A histidine sat among the strands of the target site, which it shared with aromatic side chains and a glutamate. The target was a bacterial cupin type-2 domain-containing protein, and the binder was a 91-residue minibinder. All structures and binding outcomes here were computed, not measured.

Target sequence: MPFTHKNLRKDLDDLGSNFDGDPGLEFRAATKALELKESGLAFQRVPPNYRFPYGHTHETQEEVYVVVGGGGRMAIDDEVIDLAQWDAVRVPPSSWRSYEAGPEGLELLIVGAPNLGDSPRDDVEGSRDWWPGE

Starting binder: MEKTLREIIREILEEVLEEKGYKIVKIDSEEEKDELADYVFMLLMHFSDGPNPPSITVKGNEVYLDGDKPAKEYIKNLIEELLEIIKEKRQ

Folding the sequences together gives this model.
């Protein structure tokens, strides 16, 4: 079977500039480019001191967030945890999550599963400016 | 000047509301329109539709699936779906 090989930051489109005001977010979706069949993969950079503007939840998909650079905090439901390089966080289905970068920025690999739904809305729900206690 | 994906989604939302929205549900508030556009944006940026999700790119003022397929009808369909859900919640 053939394999695929992509540099996530050199070979993929950056969709982060699609956010209003071009805040310096970087987002590179690798699932299609690597032709993944059994998993999902993306790279996310959040600029220093910036809070990602959305929280979201999945009905069926677990996601794993791996900190590959910088640090920050992650909100999961009503808890907030500190993030350091090489932390891995599994977020189960139904948990709401978002994150924010510390002063050095935050770089994440995001690992998911195939979406088995019939529509974009079958597995994902989101909320602007979601953060617990705010 | 090149538009962002978020700006293009908002424009498509305005078109859908003008063409069909009043037959489904009336959305008059700029805040509600922004929230809907944000939700569509979030779906396109974070959501995987299965083992081979489309790549979303912006070229000038147009949005494309996989670099060469116009994405406008796909986005319109998502917006119409959201409007039906809002209608059901108001009933």
């Amino acid at each position: 079977m053939p394999f695929t090989h992509k540099n996530l930051r050199k070979d993929l489109d950056d969709l982060g500039s699609n956010f209003d005001g071009d805040p310096g977010l970087e987002f590179r979706a690798a699932t299609k480019a690597l032709e993944l069949k059994e998993s999902g993969l993306a790279f996310q950079r959040v600029p220093p001191n910036y809070r990602f503007p959305y929280g979201h939840t999945h009905e069926t998909q677990e996601e794993v967030y791996v900190v590959v650079g910088g640090g920050g905090r992650m909100a999961i439901d009503d808890e907030v945890i500190d993030l350091a390089q090489w932390d891995a966080v599994r977020v189960p289905p139904s948990s709401w999550r978002s994150y924010e970068a510390g002063p050095e920025g935050l770089e994440l690999l995001i690992v998911g599963a195939p979406n088995l739904g019939d529509s974009p809305r079958d597995d994902v729900e989101g909320s602007r400016d979601w953060w617990p206690g705010e | 000047m090149e538009k962002t994906l978020r700006e293009i989604i908002r424009e498509i939302l305005e078109e859908v509301l003008e063409e069909k929205g009043y037959k489904i549900v009336k959305i008059d508030s700029e805040e509600e329109k922004d929230e809907l556009a944000d939700y569509v944006f979030m779906l396109l940026m974070h959501f995987s539709d299965g083992p081979n999700p489309p790549s979303i790119t912006v070229k000038g003022n147009e949005v494309y699936l996989d670099g060469d397929k116009p994405a406008k009808e796909y986005i319109k369909n998502l917006i119409e779906e959201l409007l039906e859900i809002i209608k059901e919640k108001r009933q």

## Variant 1: position 6

Lysine in place of binder Arg6 was predicted to match the starting design, the initial running best. On helix 1, arginine had rested against target Asp20, whereas lysine hydrogen-bonded to the backbone of target Asn18, apparently an even trade.

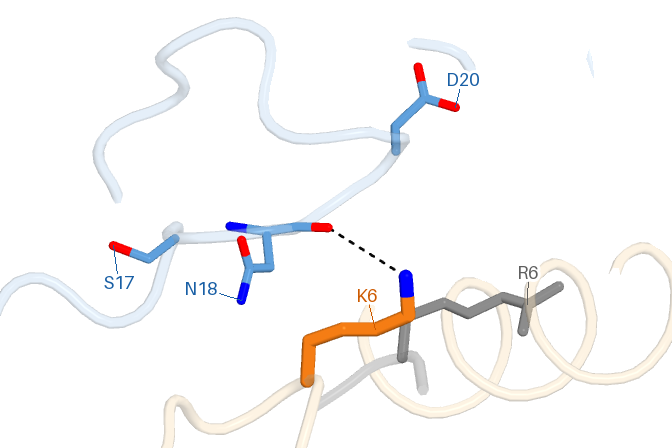
Lysine (orange) in place of binder Arg6 (gray), with target Ser17, Asn18 and Asp20 (blue). Dashes in these pictures mark polar contacts in a single prediction; a bond that most other predictions lack is treated as absent in the text.

## Variant 2: positions 6 and 49

With histidine in place of binder Arg6 and methionine in place of Asp49, binding was expected to stay about the same. Histidine kept the contact with target Asp20. In a binder loop, aspartate had only grazed target Asn115, while methionine reached target Gly40, Leu41, Ala42, Ile110 and Val111 in a shifted pose. The contacts did not explain the lack of gain.

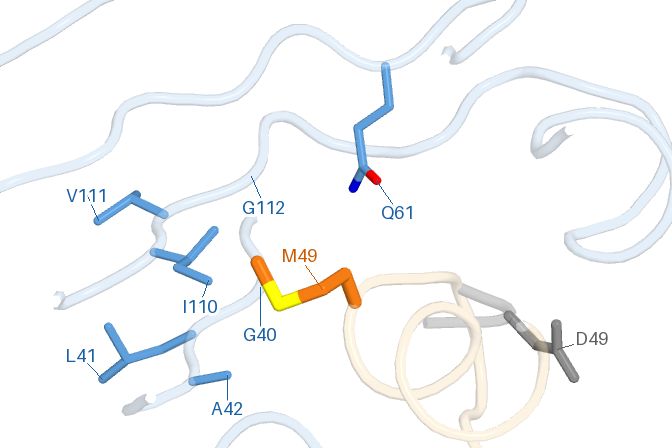
Methionine in place of binder Asp49, with the old binder overlaid on the new pose, near target Leu41, Ala42 and Ile110.

## Variant 3: positions 42 and 74

Modelling placed serine in place of binder Met42, with glutamate in place of Tyr74, below the running best. Met42 on helix 2 had lain against target Tyr54 and Gly126, and binder Tyr74 had brushed target Pro120. No reliable pose emerged, so lost hydrophobic packing was only a possible cause.

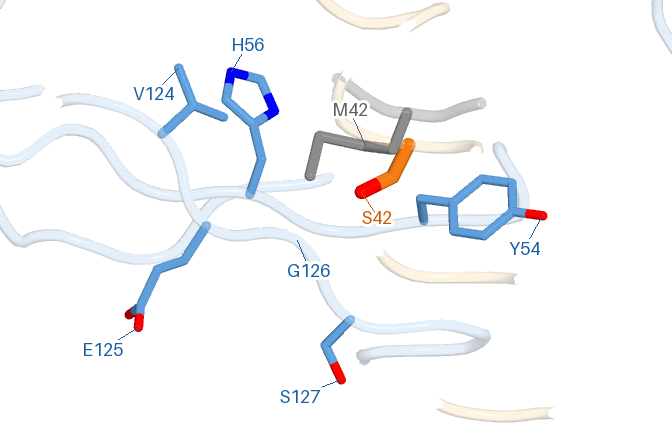
Serine in place of binder Met42, with target Tyr54, His56 and Gly126.

## Variant 4: position 5

Basically, methionine in place of binder Leu5 left predicted binding where it was. Leucine on helix 1 had touched target Asn18, and methionine found no steady partner. New contacts from binder Thr4 and Arg6 to that asparagine may have compensated.

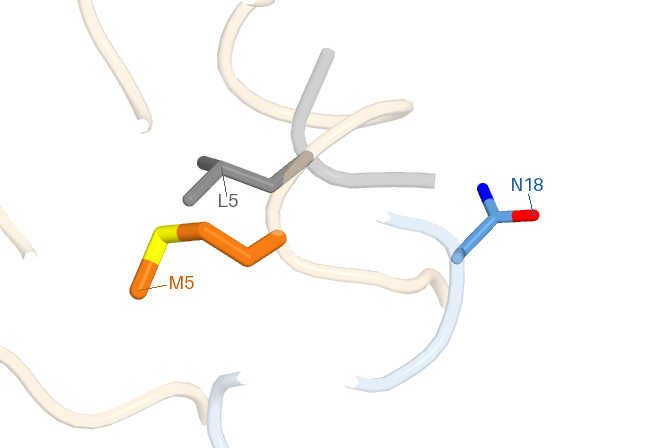
Methionine in place of binder Leu5, with target Asn18.

## Variant 5: position 38

The mutation was leucine in place of binder Asp38, and its predicted standing was level with the running best. This helix 2 position exchanged a salt bridge to target Arg128 for nonpolar contact with target Phe19 and Tyr54, seemingly of similar worth.

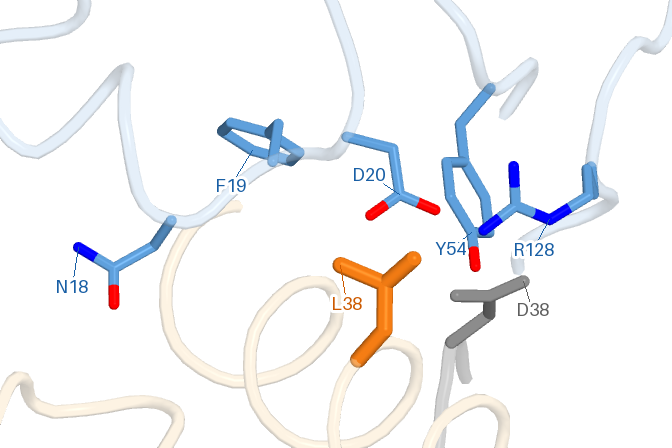
Leucine in place of binder Asp38, with target Phe19, Tyr54 and Arg128.

## Variant 6: positions 4 and 42

When tyrosine in place of binder Thr4 and leucine in place of Met42 were applied, modelled binding hardly changed. Tyrosine kept target Asn18 and added Ser17. Leucine lost target Gly126 but met Phe19 and Phe52 alongside Tyr54, suggesting that these rings accepted either hydrophobic side chain.

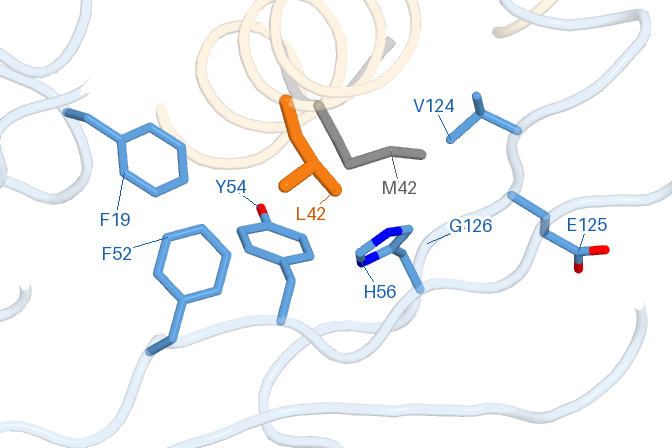
Leucine in place of binder Met42, with target Phe19, Phe52 and Tyr54.

## Variant 7: position 42

Computation put arginine in place of binder Met42 far below the running best. Methionine had covered target Tyr54 and Gly126, and arginine yielded no dependable pose. A charge was probably costly to bury in this aromatic patch, where leucine had been tolerated.

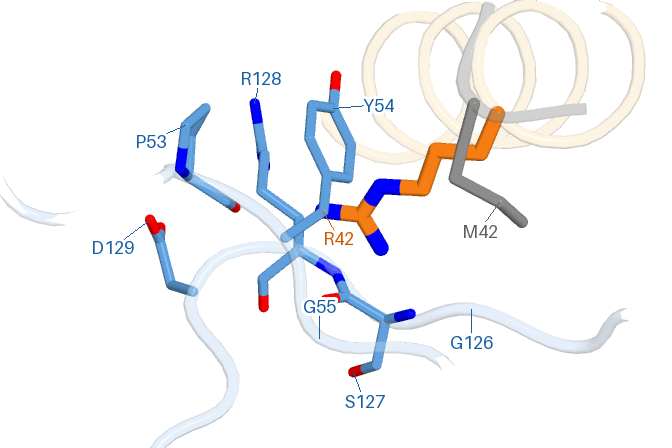
Arginine in place of binder Met42, overlaid on the earlier pose, with target Tyr54, Gly126 and Arg128.

## Variant 8: position 49

Isoleucine in place of binder Asp49 pushed predicted binding sharply upward, and this variant became the running best. Where aspartate had skimmed target Asn115, isoleucine nestled against target Gly40, Ala42 and Ile110, its backbone hydrogen-bonding to target Thr31 and Leu41. Methionine had reached the same strands without a gain, though alongside another mutation, so a compact, branched shape may have mattered as well as hydrophobicity.

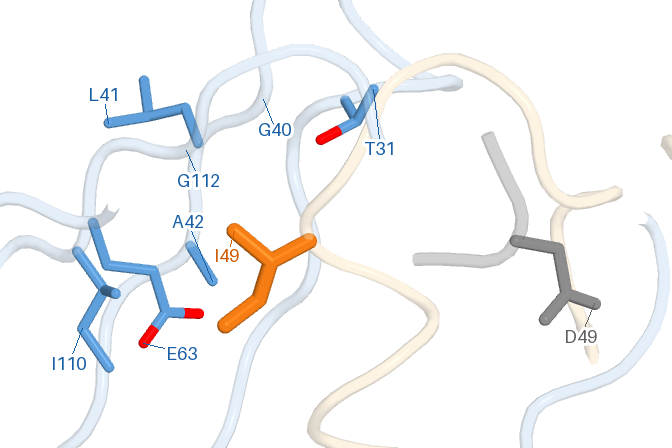
Isoleucine in place of binder Asp49, with the old binder overlaid on the new pose, near target Thr31, Ala42 and Ile110.

## Variant 9: positions 43 and 48

The mutations were phenylalanine in place of both binder Leu43 and Ser48, and the pair was predicted to underperform the running best badly. On helix 2, leucine had contacted target Val124, and serine had lightly touched target Phe27, Ala29 and Thr31. Either ring might have crowded the interface, but there was no trustworthy pose to check.

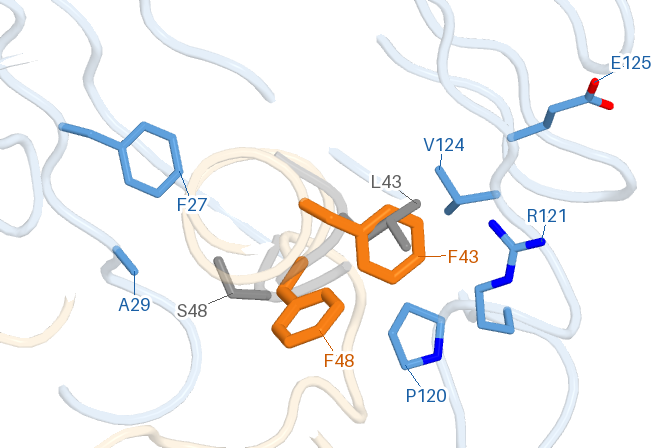
Phenylalanines in place of binder Leu43 and Ser48, with target Phe27, Ala29, Pro120 and Val124.

## Variant 10: positions 46 and 82

With serine in place of binder His46 and tryptophan in place of Leu82, binding was expected to weaken. Serine on helix 2 hydrogen-bonded to target His56 and His58 but lacked histidine's packing against target Phe52 and His56. On helix 3, tryptophan lost leucine's contact with target Arg121. Either loss could have been responsible.

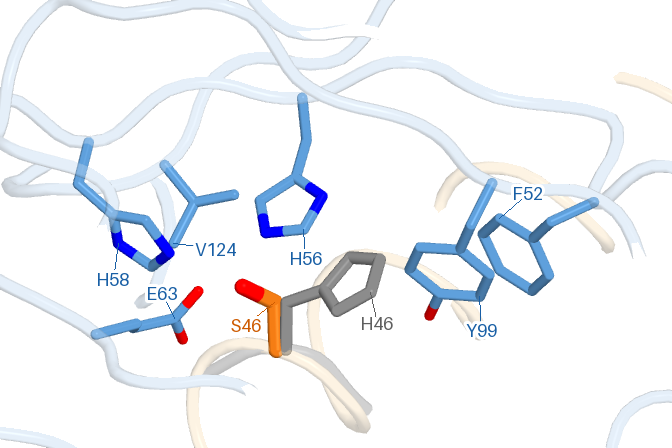
Serine in place of binder His46, with target Phe52, His56 and His58.

## Variant 11: positions 51 and 66

Predictions ranked alanine in place of binder Pro51, with leucine in place of Asp66, below the running best. Alanine kept target Ser39 and Pro114 and added Glu38, but lost Lys37 and a backbone hydrogen bond to Lys32. Leucine engaged that lysine, which aspartate had scarcely reached. Losing proline's rigidity may have loosened the loop carrying binder Ile49.

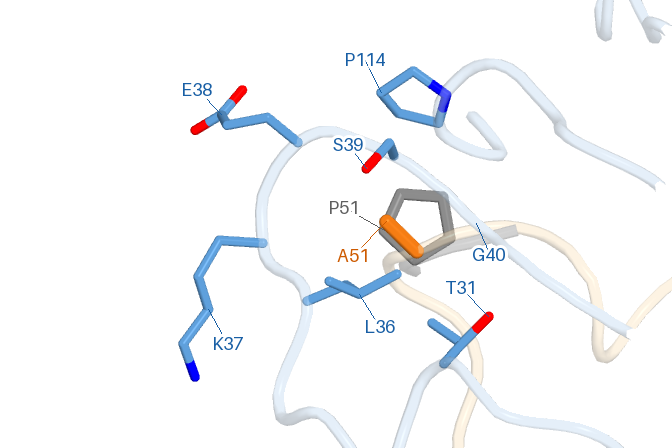
Alanine in place of binder Pro51, with target Lys37, Ser39 and Pro114.

## Variant 12: positions 53 and 85

Together, glycine in place of binder Pro53 and glutamate in place of Ile85 pushed predicted binding upward, and both were carried forward. In the loop, glycine gave up proline's contact with target Asn115 and backbone hydrogen bond to target Lys32, now just grazing both. On helix 3, glutamate turned simple packing against target Arg121 into a salt bridge, a plausible source of the gain, although neither mutation was tested alone.

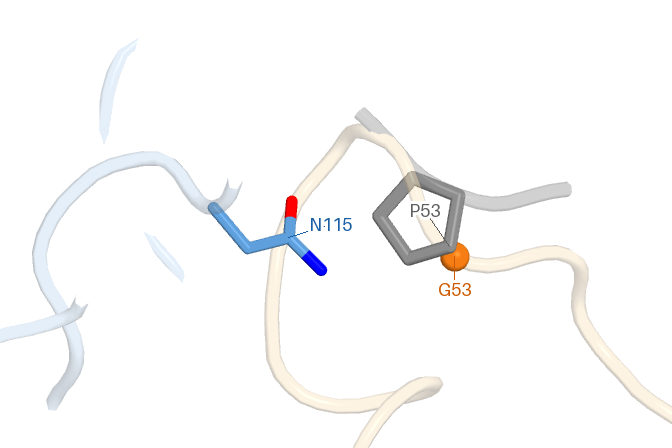
Glycine in place of binder Pro53, with target Asn115.

## Variant 13: positions 46 and 81

The mutations were glutamate in place of binder His46 and methionine in place of Glu81; the pair outperformed the running best in prediction and replaced it. Binder Glu46 kept the hydrogen bond to target His56, lost target Phe52 and lay near the like charge of target Glu63. Methionine on helix 3 still leaned on target Arg121, without the former salt bridge. These contacts did not readily explain the gain.

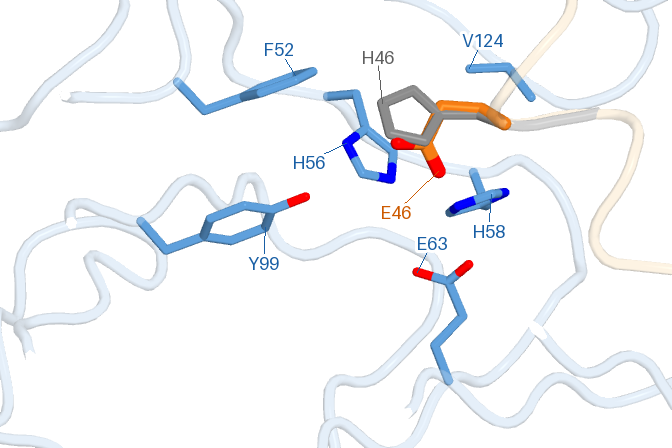
Glutamate in place of binder His46, with target Phe52, His56 and Glu63.

## Variant 14: positions 39 and 56

When tryptophan in place of binder Tyr39 and serine in place of Ile56 were applied, modelled binding weakened. On helix 2, tryptophan stayed against target Tyr54 and Gly126 but lacked tyrosine's hydrogen bonds to them. On strand 1, serine hardly reached target Leu15, which isoleucine had covered. The polar and nonpolar losses could not be separated.

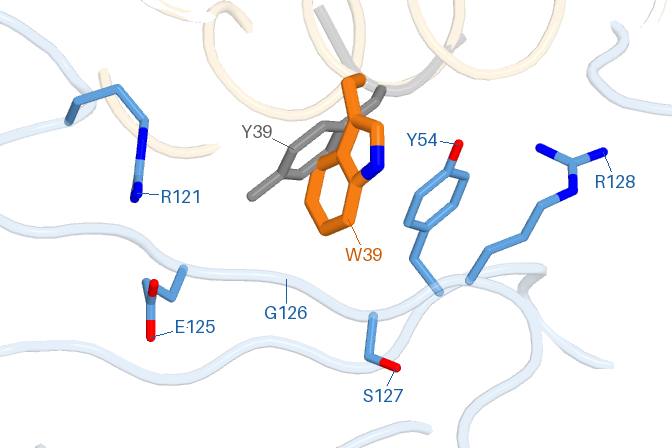
Tryptophan in place of binder Tyr39, with target Tyr54, Glu125 and Gly126.

## Variant 15: position 41

Modelling put leucine in place of binder Phe41 level with the running best. The helix 2 ring had spanned target Leu15, Asn18 and Phe19, and leucine retained only Phe19. New hydrogen bonds to target Asn18 and a salt bridge from binder Glu35 to target Arg128 perhaps made up the difference.

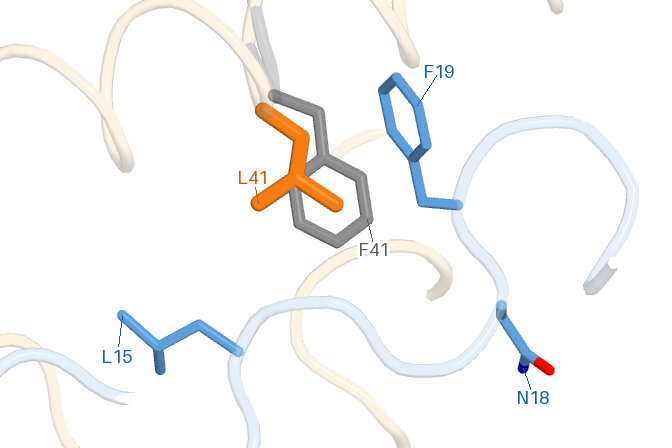
Leucine in place of binder Phe41, with target Leu15, Asn18 and Phe19.

## Variant 16: positions 5 and 85

Basically, isoleucine in place of binder Leu5 and arginine in place of Glu85 pushed predicted binding downward. Isoleucine preserved the contact with target Leu15, while arginine lost the salt bridge and only skirted target Arg121 and Glu125. The charge reversal seemed the likelier cause, though it was not isolated.

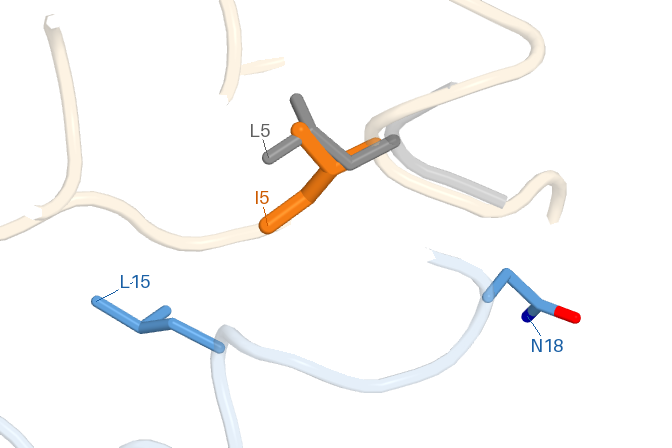
Isoleucine in place of binder Leu5, with target Leu15 and Asn18.

## The overall best

Variant 13 was the overall best, predicted to bind far better than the start and with a confidently modelled interface. It carried the mutations to Glu46, Ile49, Gly53, Met81 and Glu85.

Final binder: MEKTLREIIREILEEVLEEKGYKIVKIDSEEEKDELADYVFMLLMEFSIGPNGPSITVKGNEVYLDGDKPAKEYIKNLIEMLLEEIKEKRQ

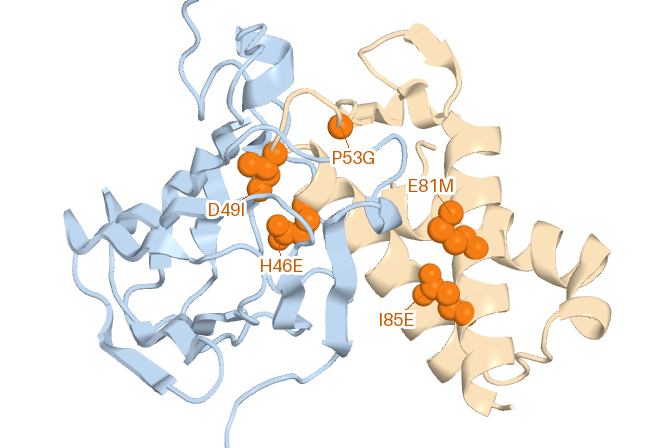
The whole final complex, with the target pale blue, the binder pale orange and side chains that differ from the start as orange spheres.

## What the target wanted

The predictions most clearly favored isoleucine at binder position 49, set against target Gly40, Ala42 and Ile110. Along helix 2, they favored methionine or leucine at 42 for target Phe19, Phe52 and Tyr54, and accepted phenylalanine or leucine at 41. Binder Met45 and Phe47, never varied, supplied further packing around target Phe27 and Pro120, respectively.

On the weaker evidence of paired mutations, they favored binder glutamate at 85 and nonpolar side chains at 81 and 82 around target Arg121, with glutamate at 46 hydrogen-bonding to target His56. Similar evidence supported binder tyrosine at 39, proline at 51, glycine at 53 and isoleucine at 56.

The clearest thing to avoid in the binder was arginine at 42. The predictions also disfavored phenylalanines at 43 and 48 together, and variants carrying serine at 42, 46 or 56, tryptophan at 39 or 82, or a positive charge at 85 facing target Arg121.